# Substitutions in an antibody Fv against a Schaalia PTS transporter

The target was PTS sugar transporter subunit IIBC from Schaalia, possibly a single domain of it.

Target sequence: MEKEIAQALVDGLGGASNIAEIESCMVRIRVEVHNPLKVNDDALRVGPVIALVRVDEVIQIVAGEASEELAAHMLQLCKAQEENLSSVTAPRHAS

Starting heavy and light variable domains: VH: EVQLVQSGAEVKKPGSSVKVSCKASGYSLNSYKFNWVRQAPGQGLEWMGEINRHYDVTFYAQKFQGRVTITADKSTSTAYMELSSLRSEDTAVYYCARTSDDRGLRRSIYYWGQGTTVTVSS VL: DIQMTQSPSSLSASVGDRVTITCRISENIYSYRAWYQQKPGKAPKLLIYAASKLADGVPSRFSGSGSGTDFTLTISSLQPEDFATYYCQHRGFFRYTFGQGTKLEIK

All structures and binding changes here were computed, and none was confirmed by measurement. Numbering runs sequentially along each chain, without an antibody numbering scheme.

The site combined a helical face, bearing target Leu75, Cys78, Lys79 and Glu82, with strands bearing Glu21, Glu23 and Glu32, and a loop carrying His34. Heavy CDR-H2 and light CDR-L3 lay against the helix, while basic antibody side chains paired with the glutamates.

## Trial 1: heavy Phe59Tyr

Heavy Phe59, in CDR-H2, rested against target Leu75, Lys79 and Glu82. With Phe59Tyr, predicted affinity fell, and the starting design was retained. The variant could not be placed reliably, so any cost of the added hydroxyl remained conjecture.

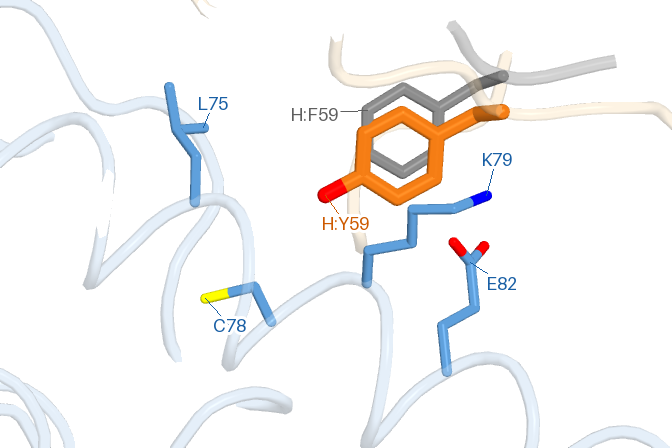
Heavy Phe59Tyr near target Leu75, Cys78, Lys79 and Glu82, with the old side chain gray, the new one orange and target residues blue. In every panel, a dashed line is a polar contact in that particular model; the text follows the consensus of the predictions, so the two can differ.

## Trial 2: heavy Phe59Trp

The same phenylalanine next became tryptophan. Binding was likely to be comparable, and Phe59 stayed. The larger ring touched target Lys79 and Glu82 but not Leu75, apparently fitting in this setting without adding anything.

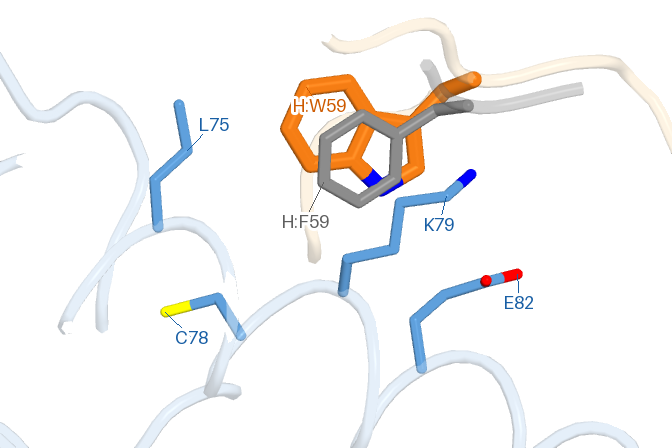
Heavy Phe59Trp beside target Leu75, Cys78, Lys79 and Glu82.

## Trial 3: light Phe94Arg

Light Phe94, in CDR-L3, nestled among target Ile19, Ala20, Leu75 and Cys78. Phe94Arg was predicted to reduce affinity and was dropped. No dependable complex emerged, though a charged group would plausibly suit this nonpolar patch poorly.

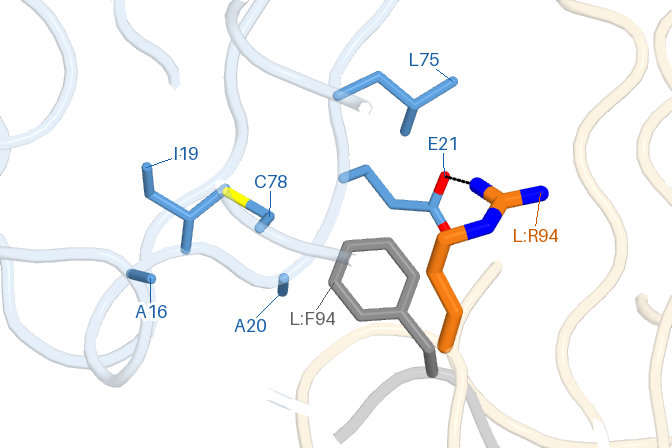
Light Phe94Arg among target Ile19, Ala20, Leu75 and Cys78.

## Trial 4: light Ser31Asn

Light Ser31, in CDR-L1, had no consistent contact with the target. The binder with Ser31Asn was expected to bind more avidly and became the best design so far. Asparagine made no lasting contact either, so the interface did not explain the gain.

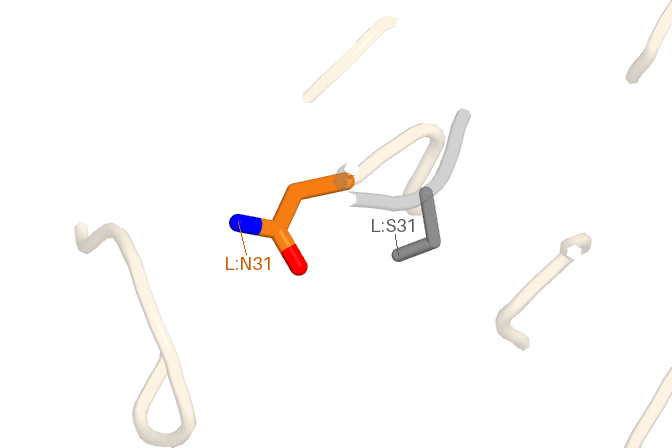
Light Ser31Asn, with no target residue near enough to draw.

## Trial 5: heavy Arg107Met

Heavy Arg107, in CDR-H3, touched target Ala20 and Glu21 and formed a salt bridge with Glu32. The Arg107Met variant was predicted to be as good a binder and was not adopted. Methionine lost the bridge but kept the packing, and light Tyr32 gained contact with target Ala20. The charge pair may have contributed little, or been compensated.

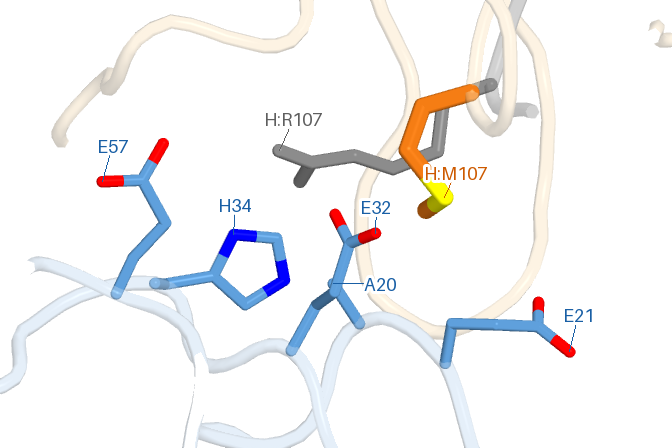
Heavy Arg107Met near target Ala20, Glu21 and Glu32.

## Trial 6: heavy Phe59Ile

Heavy Phe59 now lay against target Lys79 and Glu82. The computed outlook for Phe59Ile was strongly negative, and it was discarded. The binding geometry was uncertain, but a short, branched side chain may have been unable to replace a flat ring along the helix.

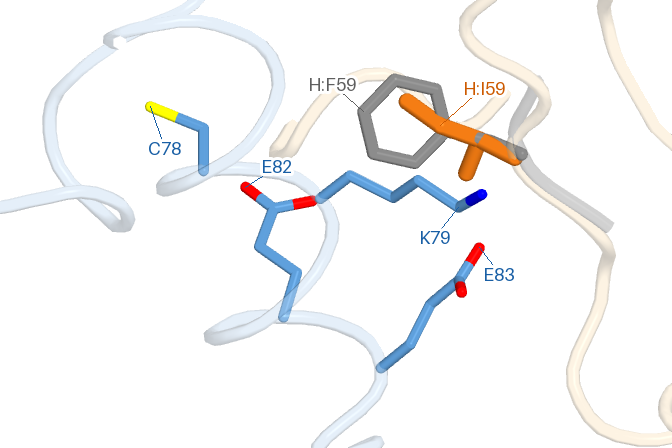
Heavy Phe59Ile beside target Cys78, Lys79, Glu82 and Glu83.

## Trial 7: heavy Asn52Tyr

Heavy Asn52, in CDR-H2, only grazed target Ile22 and Leu75. With Asn52Tyr, predicted affinity rose sharply, and the substitution was carried forward. Tyrosine contacted target Leu75 and Glu21 and hydrogen-bonded to the latter. It probably filled an underused space between helix and strand, offering a ring to the leucine and a hydroxyl to the carboxylate.

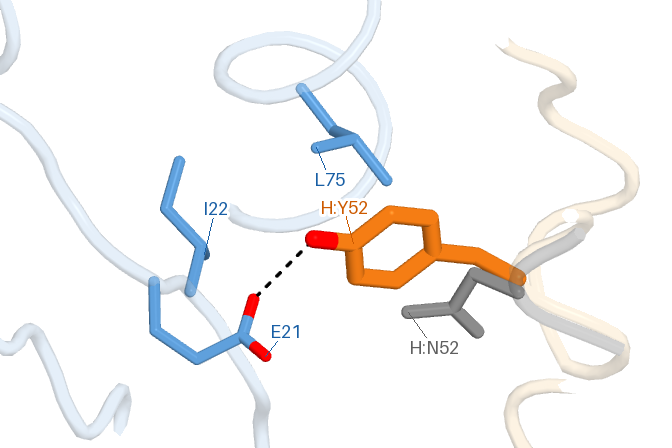
Heavy Asn52Tyr near target Glu21, Ile22 and Leu75.

## Trial 8: light Tyr30Gly

Light Tyr30, in CDR-L1, leaned on target His34. If Tyr30Gly was made, modelled binding remained comparable, and the best design so far stood. Glycine merely brushed the histidine, suggesting that this ring had added little.

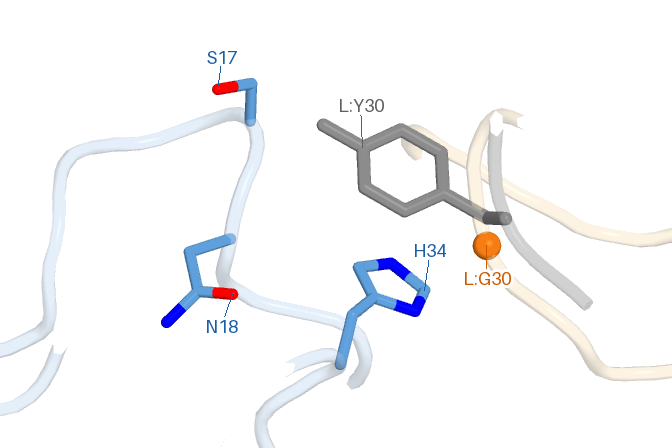
Light Tyr30Gly near target Ser17, Asn18 and His34.

## Trial 9: light Tyr30Leu + light Gly92Tyr

Light Tyr30 still touched target His34, while light Gly92, in CDR-L3, had no regular partner. Together the substitutions were predicted to enhance affinity, and both were kept. Leu30 made no persistent contact, and Tyr92 took over at His34. A ring approaching from CDR-L3 may have fitted better, but this trial alone could not apportion credit.

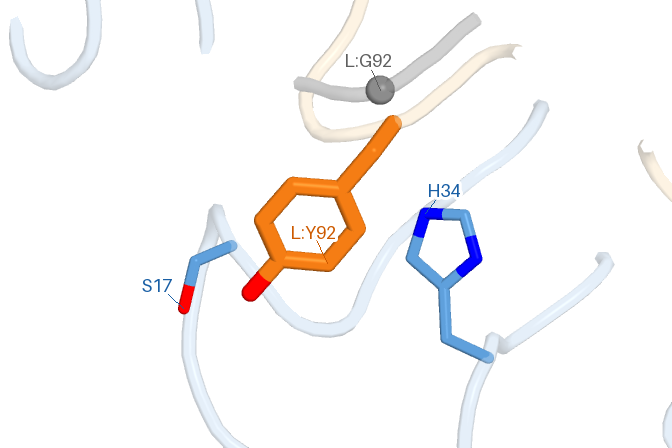
Light Gly92Tyr near target Ser17 and His34.

## Trial 10: light Asn31Ala + light Tyr92Gln

Light Asn31 now skimmed target Glu57, and light Tyr92 sat against target His34. The binder with both substitutions was expected to bind less avidly and was set aside. Both new residues only grazed His34, and light Tyr32 lost contact with target Ala20 and His34. Looser packing around the histidine was a plausible cause, attributable to either change.

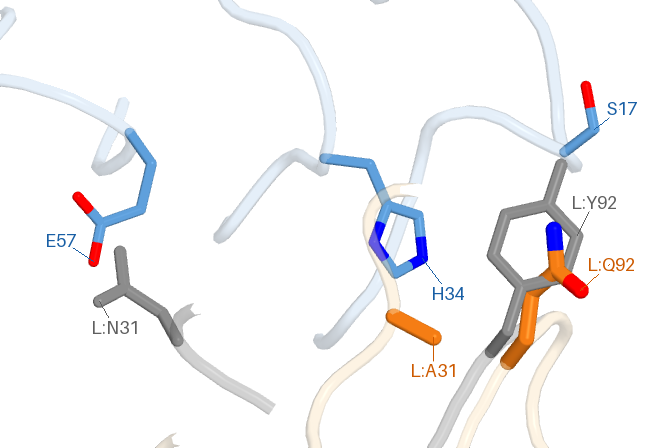
Light Tyr92Gln + light Asn31Ala near target Ser17, His34 and Glu57.

## Trial 11: heavy Tyr55Met + light Phe94Arg

Heavy Tyr55, in CDR-H2, hydrogen-bonded to the side chain and backbone of target Ser24 and covered Ala71, Ala72 and Leu75. Light Phe94 touched target Ile19, Leu75 and Cys78. The double variant was predicted to be a much worse binder and was rejected.

The antibody shifted on the target. Met55 kept the helix contacts but lost the bonds to Ser24, while Arg94 exchanged nonpolar packing for a hydrogen bond to the Ile19 backbone. Phe94Arg had already been unfavorable alone, so the separate cost of Tyr55Met was unknown.

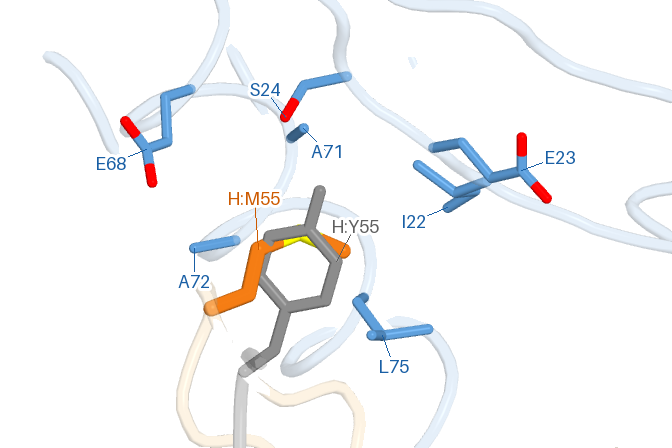
Heavy Tyr55Met near target Ser24, Ala71, Ala72 and Leu75.

## Trial 12: heavy Phe59Trp

In the best design so far, heavy Phe59 contacted target Leu75, Cys78 and Lys79. This time the computed outlook for Phe59Trp was strongly negative, and phenylalanine remained. Tryptophan touched Cys78, Lys79 and Glu82, while heavy Tyr52 lost its hold on target Glu21 and heavy Val57 left Leu75. Bulk tolerated in trial 2 may have disturbed CDR-H2 once Tyr52 was present.

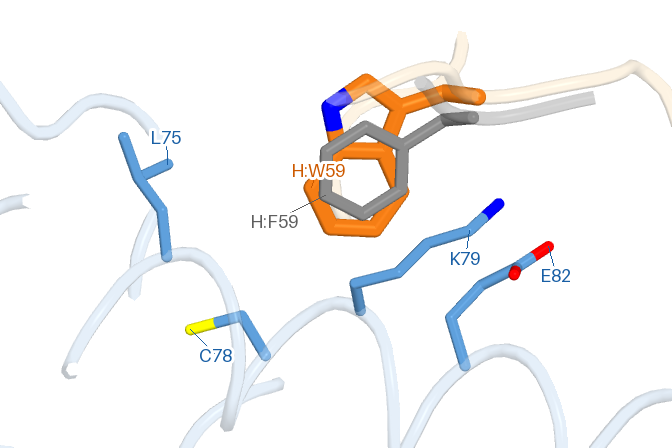
Heavy Phe59Trp against target Leu75, Cys78, Lys79 and Glu82.

## Trial 13: light Leu30Gly

Light Leu30 had no stable target contact. With Leu30Gly, predicted affinity stayed where it was, so leucine was retained. Glycine brushed target His34, and the backbone of light Ile29 gained a hydrogen bond to that residue. Position 30 again seemed dispensable, pointing to Tyr92 as the likelier source of the gain in trial 9.

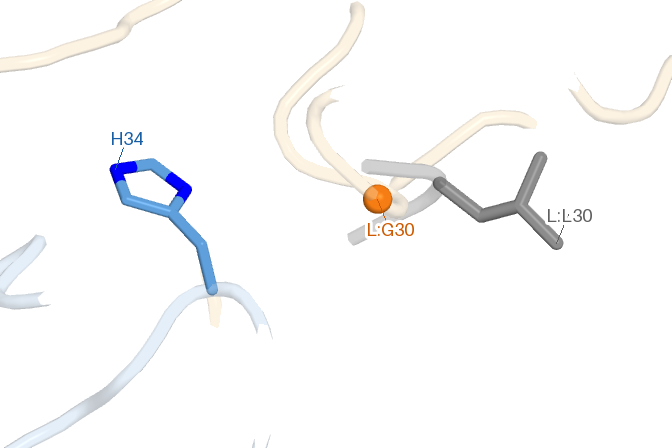
Light Leu30Gly near target His34, with the old binder laid onto the new pose.

## Trial 14: heavy Thr58Val + heavy Phe59Tyr

Heavy Thr58 hydrogen-bonded through its backbone to target Lys79, and heavy Phe59 met Leu75, Cys78 and Lys79. If both were replaced, binding was likely to be far poorer, and neither change was kept.

Val58 preserved the backbone bond. Tyr59 hydrogen-bonded to the backbone of target Leu75 and Lys79 but no longer packed against Leu75 or Cys78. As trial 1 also hinted, a polar tip may have been unwelcome here, although valine could have shared the cost.

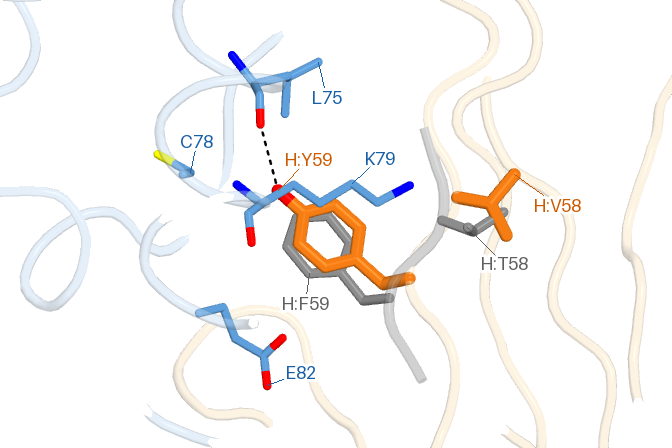
Heavy Phe59Tyr + heavy Thr58Val beside target Leu75, Cys78, Lys79 and Glu82.

## Trial 15: light Arg95Lys

Light Arg95, in CDR-L3, lay against target Glu82, formed a salt bridge with it and hydrogen-bonded to Ser86. Arg95Lys was predicted to preserve affinity, and arginine stayed. Lysine reproduced these interactions, suggesting that either long, positive side chain could serve.

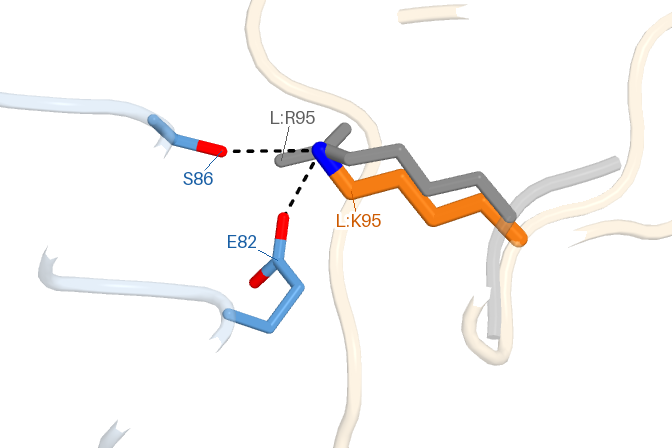
Light Arg95Lys beside target Glu82 and Ser86.

## Trial 16: light Arg95Ser

The same arginine, engaging target Glu82 and Ser86, next became serine. This binder was expected to bind less avidly than the best design so far and was dropped. Serine held neither partner, probably lacking the reach and charge that lysine had retained.

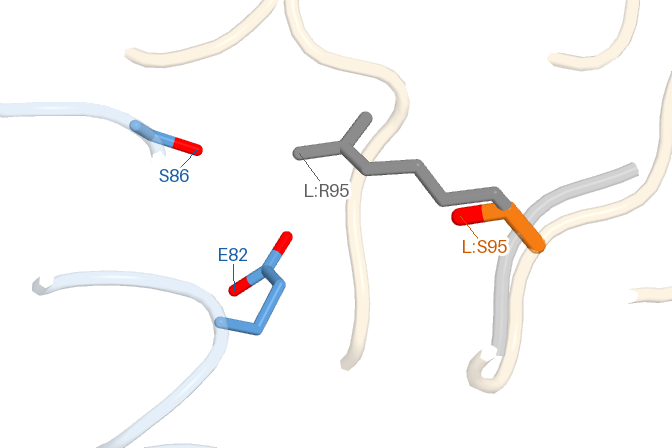
Light Arg95Ser near target Glu82 and Ser86.

## The final design

The overall best came from trial 9 and carried heavy Asn52Tyr + light Tyr30Leu + light Ser31Asn + light Gly92Tyr. It was predicted to bind far better than the starting design, with a confidently modelled interface.

Final sequences: VH: EVQLVQSGAEVKKPGSSVKVSCKASGYSLNSYKFNWVRQAPGQGLEWMGEIYRHYDVTFYAQKFQGRVTITADKSTSTAYMELSSLRSEDTAVYYCARTSDDRGLRRSIYYWGQGTTVTVSS VL: DIQMTQSPSSLSASVGDRVTITCRISENILNYRAWYQQKPGKAPKLLIYAASKLADGVPSRFSGSGSGTDFTLTISSLQPEDFATYYCQHRYFFRYTFGQGTKLEIK

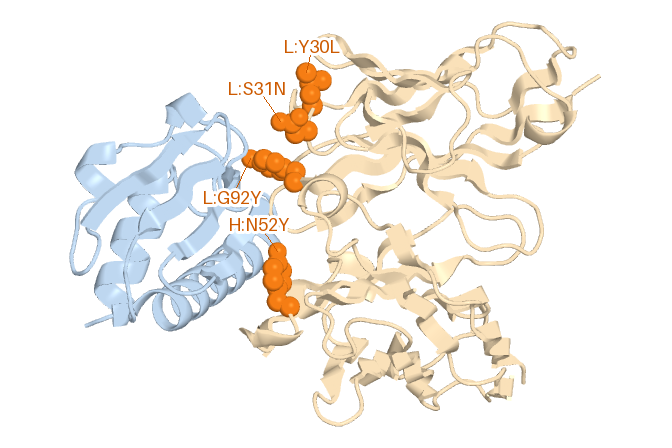
The final complex, with the target pale blue, the binder pale orange and side chains that differ from the start as orange spheres.

## What this target wants from a binder

The predictions favored aromatic side chains around target Leu75: tyrosine at heavy 52, which also bonded to target Glu21, and phenylalanine at heavy 59 and light 94. Heavy Tyr55 bridged the helix and target Ser24, though it was never changed alone.

Toward the edges, they favored arginine or lysine at light 95 for target Glu82, and probably tyrosine at light 92 for target His34. Asparagine was preferred to serine at light 31 for unclear reasons. Light 30 was permissive, and heavy 107 tolerated methionine. The salt bridges from heavy Lys33 and Arg106 to target Glu21 and Glu23 went untested.

The substitutions to avoid, by these predictions, were arginine at light 94, serine at light 95, and isoleucine or tyrosine at heavy 59. Tryptophan at heavy 59 was tolerated in the starting design but strongly disfavored in the improved one.